# Reading a minibinder's interface with an HMA domain

The target is a protein containing a heavy-metal-associated (HMA) domain. Its binding site combines a cysteine- and glycine-rich loop, the helix that follows, and a neighbouring acidic stretch.

Target sequence: MEHIEIRIDGMSCGGCVASVTRALQAVDGVKTVSVTLDPPQARVDFDAADTDAAEIERAVEDAGYDVIR

Starting minibinder, 94 residues: SRYVDDSVAIMRKLLRLYKEGKIKRAEAHFSFFESAEEPTENYHEEHGGMSDEEAEELRLRVFEAFVDYLSQAKYKSEEELLELFRKKVEEILQ

Folding the sequences together gives this model.
């Protein structure tokens, strides 16, 4: 089980949290998702056999937000 | 419908402010989500068979469409984005 913390630009409301949460939960291999506004980030536990950090970050960007590196 | 028109009006206002550099993306997201509450509530009251959960899902789906099309603002004109958004909202209501 692996863990990533992704800083996200553009999140400001409950709708953003719900939208990013839904997008990340849809990624095969993602096990837990916790999205916060302060700080604006997603904390994700995932199975490395099924996905990786790059796919998870792409899901955030496909949802219309920017990953901050 | 009135819901579609109200949703598009909110997007038009915020998209214009965003393209003019007067608000940031996070502000546009916040403002849309908050502003969409009233049109969604009006729609919910007019459709007595809709649950609270279905109404919140509607608001979230329309918000997600707003976020998606706003992210394309540097590639597409205001008119293109508003037309895409209107069509998407109409699809969501079907």
């Amino acid at each position: 089980m692996e863990h990533i913390e992704i800083r996200i630009d553009g999140m400001s409301c409950g709708g953003c949290v719900a939208s990013v949460t839904r997008a990340l939960q849809a990624v095969d291999g993602v096990k837990t998702v916790s999205v916060t506004l302060d700080p604006p980030q997603a904390r994700v536990d995932f199975d490395a056999a099924d996905t990786d950090a790059a796919e998870i970050e792409r899901a955030v960007e496909d949802a219309g937000y920017d990953v901050i590196r | 419908s009135r819901y579609v028109d109200d949703s598009v009006a909110i997007m038009r206002k915020l998209l214009r402010l965003y393209k003019e550099g007067k608000i940031k993306r996070a502000e546009a997201h916040f403002s849309f989500f908050e502003s969409a509450e009233e049109p969604t509530e009006n729609y919910h009251e007019e459709h007595g068979g809709m649950s609270d959960e279905e109404a919140e899902e509607l608001r979230l789906r329309v918000f997600e469409a707003f976020v998606d099309y706003l992210s394309q603002a540097k590639y597409k004109s205001e008119e293109e984005l508003l037309e895409l958004f209107r069509k998407k909202v109409e699809e969501i209501l079907q």

The binder's second and third helices face the target around Gly10 to Arg22 and Glu61 to Asp66. Every structure and binding outcome here is computed rather than measured. Each round changes one binder residue in the baseline, the best design so far.

## Round 1: position 71

Is changing serine 71 to lysine favourable or unfavourable for binding?

Favourable, the prediction says. On the binder's third helix, Ser71 only grazes target Gly64. Lysine packs against that glycine and hydrogen-bonds to the backbone of target Glu61. Its length probably supplies the reach, and its positive charge suits this acidic region. Lys71 joins the baseline.

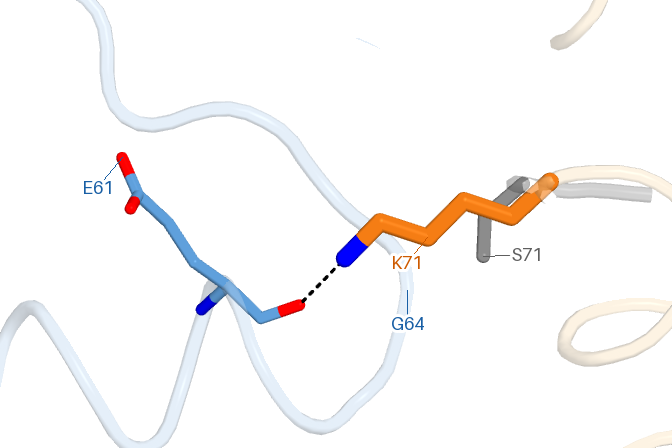
Serine 71 to lysine, with the old side chain in gray, the new in orange, and target Glu61 and Gly64 in blue. The close-ups each come from a single predicted structure, whose polar contacts are dashed; the text goes by what most predictions agree on, which may be fewer bonds.

## Round 2: position 26

Does changing alanine 26 to proline damage binding?

It does; predicted binding suffers badly. Ala26, on the binder's second helix, rests against target Gly10 and hydrogen-bonds through its own backbone to target Ser12. The variant cannot be placed reliably on the target. Proline lacks a backbone NH and can distort helices, either of which could spoil this close approach. Alanine stays.

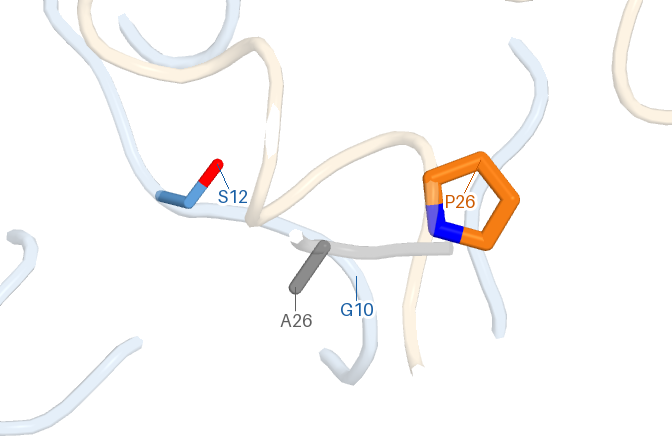
Alanine 26 to proline, overlaid on the baseline pose beside target Gly10 and Ser12.

## Round 3: position 25

Does changing arginine 25 to glutamine weaken or strengthen binding?

It greatly weakens modelled binding. From the second helix, binder Arg25 forms salt bridges with target Asp9 and Asp66 and hydrogen-bonds to the Asp9 backbone. Glutamine yields no dependable complex, plausibly because a shorter, neutral side chain cannot make those charge pairs. Arginine is kept.

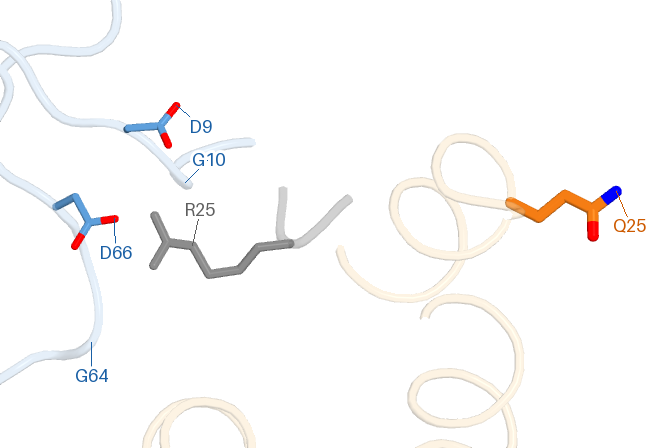
Arginine 25 to glutamine, overlaid on the baseline pose near target Asp9 and Asp66.

## Round 4: position 60

Would you expect leucine 60 to asparagine to push affinity up or down?

Down, and steeply, by prediction. Leu60, on the binder's third helix, lies against target Gly15, Ala18 and Arg22. With asparagine, the binding arrangement is uncertain. A polar amide seems poorly suited to covering this largely nonpolar patch, and leucine remains.

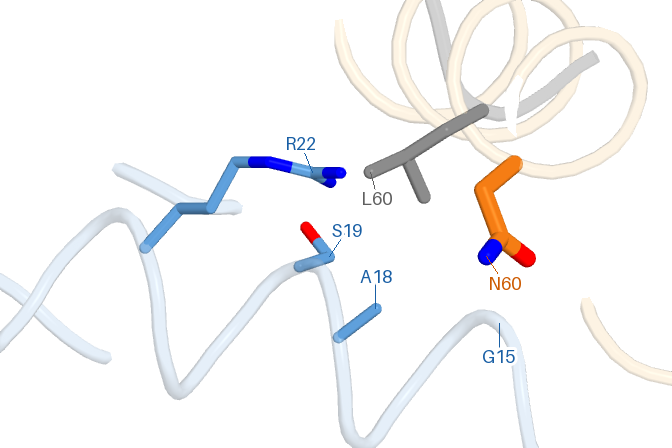
Leucine 60 to asparagine, with target Gly15, Ala18, Ser19 and Arg22.

## Round 5: position 25

Is arginine 25 to glutamate an upgrade over the baseline?

No, it is a large predicted downgrade, with no trustworthy placement of the binder. Where arginine pairs with target Asp9 and Asp66, glutamate would bring a negative charge toward two others. Repulsion probably compounds the loss of the salt bridges. The change is dropped.

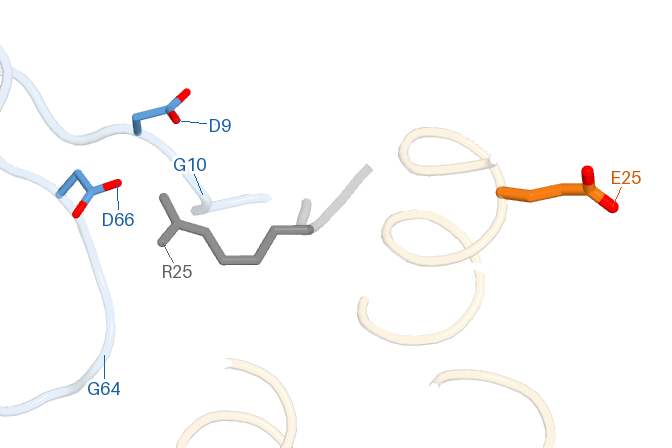
Arginine 25 to glutamate, superimposed on the baseline pose near target Asp9 and Asp66.

## Round 6: position 30

With phenylalanine 30 to asparagine, is the design expected to keep, gain or lose binding?

It is expected to keep about the same binding. Phe30, on the binder's second helix, packs against target Ser12 and hydrogen-bonds to it through the binder backbone. Asparagine retains the packing and hydrogen-bonds to Ser12 and to the target backbone at Gly10 and Ser12.

Elsewhere, binder Arg25 trades target Asp9 for Gly64 and Tyr65, and binder Ala26 loses its bond to Ser12. Gains and losses appear to cancel, and the baseline keeps phenylalanine.

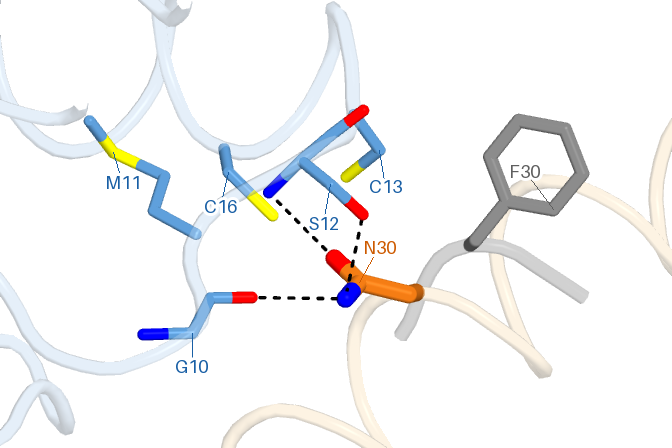
Phenylalanine 30 to asparagine, with target Gly10, Met11, Ser12, Cys13 and Cys16.

## Round 7: position 30

Is phenylalanine 30 to glutamine a favourable or unfavourable change?

Unfavourable for computed binding. Glutamine touches target Cys13 but gives up phenylalanine's contacts with target Ser12. It is one carbon longer than asparagine, which may leave its amide badly positioned to bond with the loop. Phenylalanine stays.

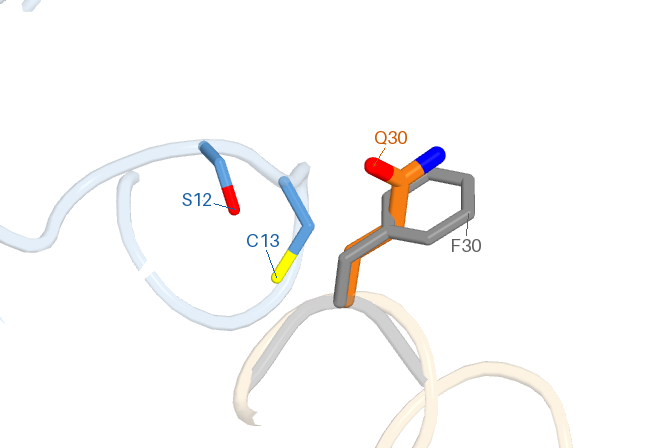
Phenylalanine 30 to glutamine, beside target Ser12 and Cys13.

## Round 8: position 63

Does changing phenylalanine 63 to threonine harm binding?

It does; modelled binding suffers severely. From the third helix, binder Phe63 covers target Cys13, Gly15 and Cys16, where sulfur atoms and exposed backbone offer good partners for an aromatic ring. Threonine gives no reliable complex and is probably too small to span them. The baseline stands.

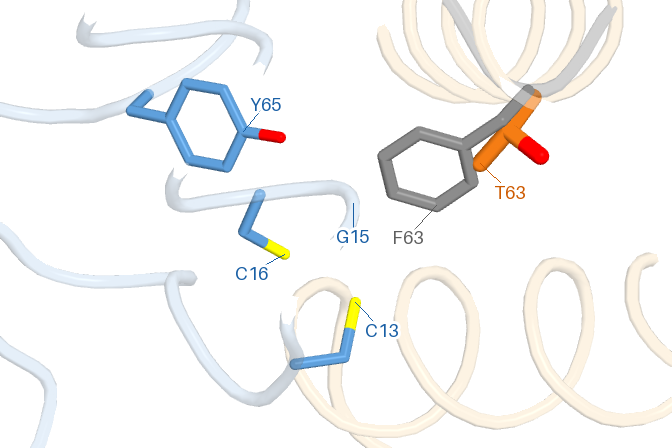
Phenylalanine 63 to threonine, overlaid on the baseline pose at target Cys13, Gly15 and Cys16.

## Round 9: position 63

Does phenylalanine 63 to asparagine make binding weaker or stronger?

Much weaker, according to the prediction. No convincing arrangement emerges to replace the ring's packing against target Cys13, Gly15 and Cys16. Asparagine's amide is flat, but presumably too small and polar to serve. It is not adopted.

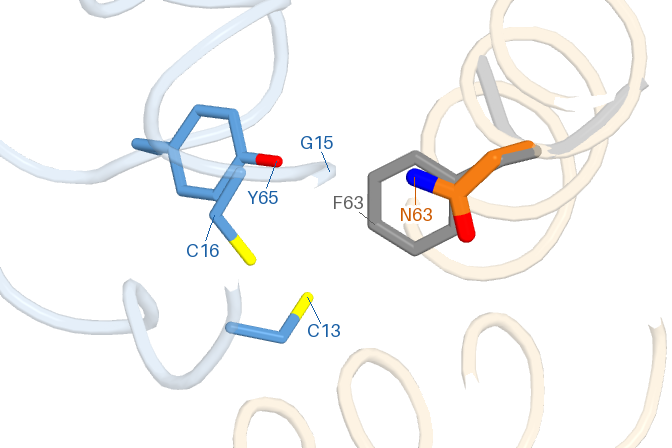
Phenylalanine 63 to asparagine, superimposed on the baseline pose at target Cys13, Gly15 and Cys16.

## Round 10: position 63

In your view, does phenylalanine 63 to methionine move affinity up or down?

Predicted affinity goes far down, and the binder's placement becomes uncertain. Methionine is sizeable and hydrophobic, so nonpolar character alone seems insufficient. The target's two cysteines and Gly15 may need the broad, rigid face of a ring. Phenylalanine remains.

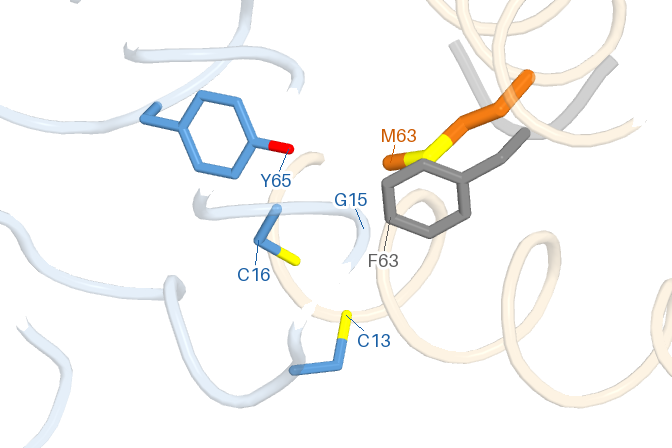
Phenylalanine 63 to methionine, with target Cys13, Gly15, Cys16 and Tyr65.

## Round 11: position 33

Is phenylalanine 33 to tryptophan an upgrade for binding?

Yes, it is a predicted upgrade. On the binder's second helix, both side chains lie against target Cys13, Gly14 and Gly15, so the contacts alone do not explain the gain. Glycines leave the backbone exposed, and the larger ring may cover it more fully. Trp33 joins Lys71 in the baseline.

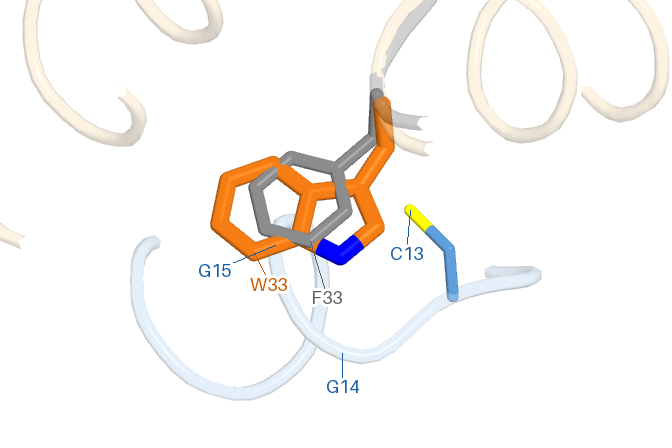
Phenylalanine 33 to tryptophan, beside target Cys13, Gly14 and Gly15.

## Round 12: position 25

Should we expect arginine 25 to leucine to keep, gain or lose binding?

It is expected to lose binding. Leucine rests against target Gly10 but forfeits arginine's bonds to target Asp9 and Asp66. Binder Leu60 also loses contact with target Arg22. Nonpolar packing may explain why the setback is milder than with glutamine or glutamate, but it apparently cannot replace the charge pairs. Arginine stays.

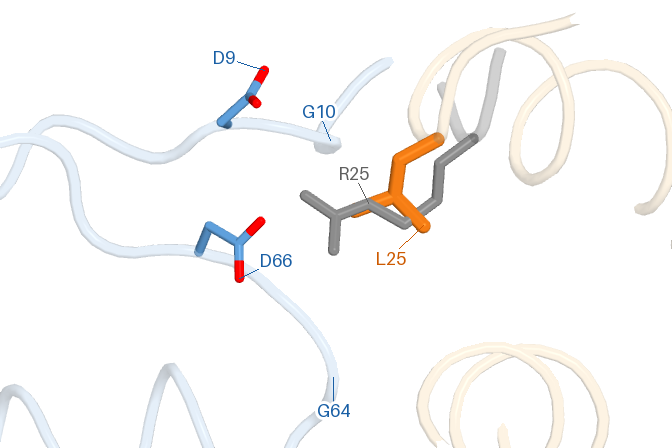
Arginine 25 to leucine, with target Asp9, Gly10, Gly64 and Asp66.

## Round 13: position 60

Is changing leucine 60 to phenylalanine favourable or unfavourable?

Strongly unfavourable for predicted binding. In this baseline, leucine fits against target Gly15, Ala18, Ser19 and Arg22, while the variant has no dependable fit. The ring may be too bulky between the helices. Alongside the asparagine result, this suggests that both shape and hydrophobicity matter. Leucine is retained.

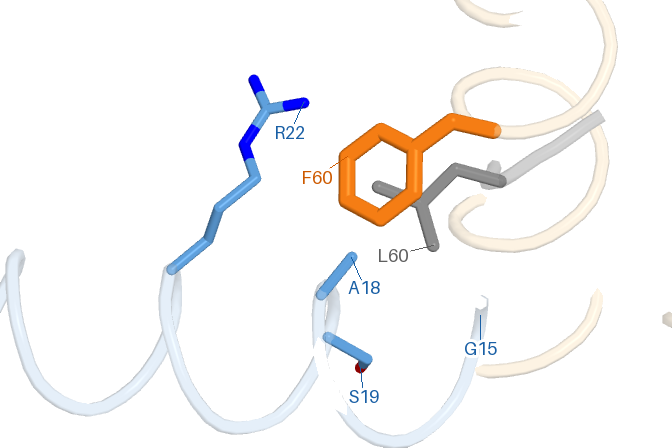
Leucine 60 to phenylalanine, with target Gly15, Ala18, Ser19 and Arg22.

## Round 14: position 63

Does changing phenylalanine 63 to glutamine damage binding?

It does; computed binding falls sharply, leaving no credible complex. Glutamine reaches further than asparagine, but its flexible, polar side chain probably cannot reproduce the ring's cover over target Cys13, Gly15 and Cys16. The baseline is unchanged.

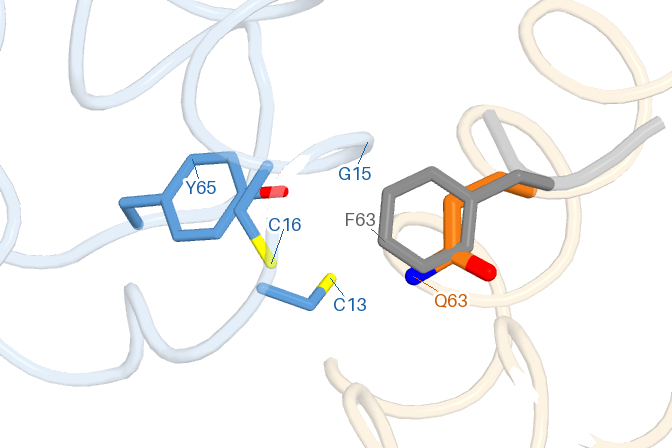
Phenylalanine 63 to glutamine, with target Cys13, Gly15, Cys16 and Tyr65.

## Round 15: position 67

Does valine 67 to glycine weaken or strengthen binding?

It weakens predicted binding greatly. Val67, on the binder's third helix, nestles against target Gly64 and Tyr65, whereas glycine makes no lasting contact. Binder Arg25 and His29 pick up target Gly64, but Arg25 releases target Asp9, and binder Ala26 loses its bond to target Ser12. Glycine likely leaves a gap and may loosen the helix. Valine stays.

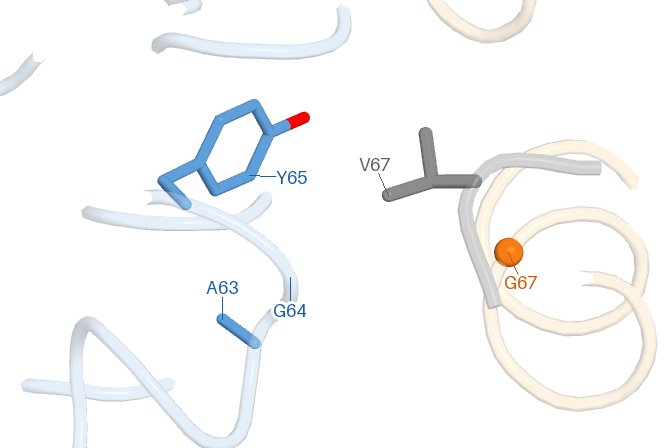
Valine 67 to glycine, beside target Ala63, Gly64 and Tyr65.

## Round 16: position 63

Which way would you expect phenylalanine 63 to valine to push affinity?

Down, by a wide predicted margin, with the binder's position left unresolved. Valine is nonpolar, but its short, branched side chain probably cannot reach across target Cys13, Gly15 and Cys16 as the ring does. Phenylalanine is kept.

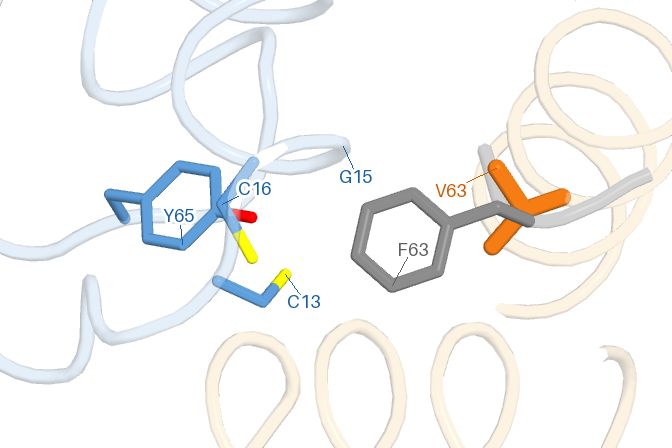
Phenylalanine 63 to valine, with target Cys13, Gly15, Cys16 and Tyr65.

## Round 17: position 68

Is aspartate 68 to lysine an upgrade over the baseline?

Yes, it is a large predicted upgrade. Asp68, on the binder's third helix, has no consistent target partner, while lysine packs against target Ala63. Binder Lys71 gains a salt bridge to target Glu61 and a hydrogen bond to the backbone of target Tyr65. Binder His29 gains packing against target Gly10, though binder Arg25 loses its bond to the backbone of target Asp9.

Reversing the charge plausibly turns repulsion from the acidic stretch into attraction. Lys68 enters the baseline.

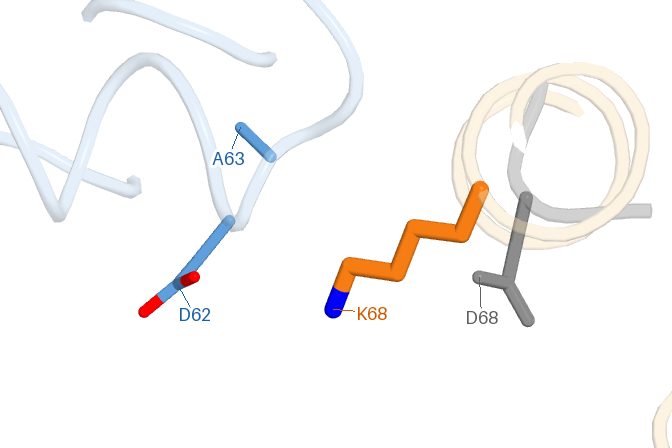
Aspartate 68 to lysine, beside target Asp62 and Ala63.

## What this target wants from a binder

The best design combines serine 71 to lysine, phenylalanine 33 to tryptophan and aspartate 68 to lysine. It is predicted to bind far better than the start, and its interface is modelled with confidence.

Final sequence: SRYVDDSVAIMRKLLRLYKEGKIKRAEAHFSFWESAEEPTENYHEEHGGMSDEEAEELRLRVFEAFVKYLKQAKYKSEEELLELFRKKVEEILQ

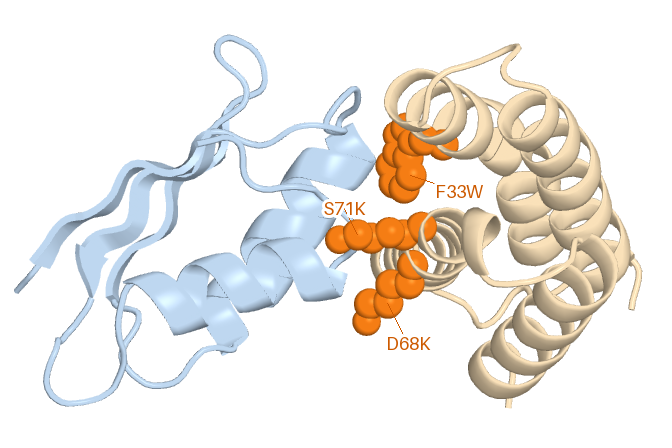
The whole final complex, with the target pale blue, the binder pale orange and the changed side chains as orange spheres.

At the centre, the predictions favour aromatic faces over the target's cysteines and glycines: tryptophan at binder position 33 and phenylalanine at 63. Beside them, they favour well-fitted aliphatic side chains, with binder Leu60 against the target helix and Val67 against target Gly64 and Tyr65.

Along the acidic edge, they favour long, positive side chains. Binder Arg25 pairs with target Asp66, binder Lys71 pairs with target Glu61 and Asp66, and binder Lys68 lies against target Ala63. Binder Glu57 and Glu64 pair with target Arg22, and binder His29 bonds to the backbone of target Gly10, although no round tests these positions. Near target Ser12, alanine suits binder position 26, and position 30 accepts phenylalanine or asparagine.

In the binder, the predictions argue against removing the positive charge at 25, placing proline at 26 or glutamine at 30, putting a polar or bulkier residue at 60, giving up the ring at 63, or stripping the side chain from 67. They also disfavour a negative charge at 68, next to the target's acidic stretch.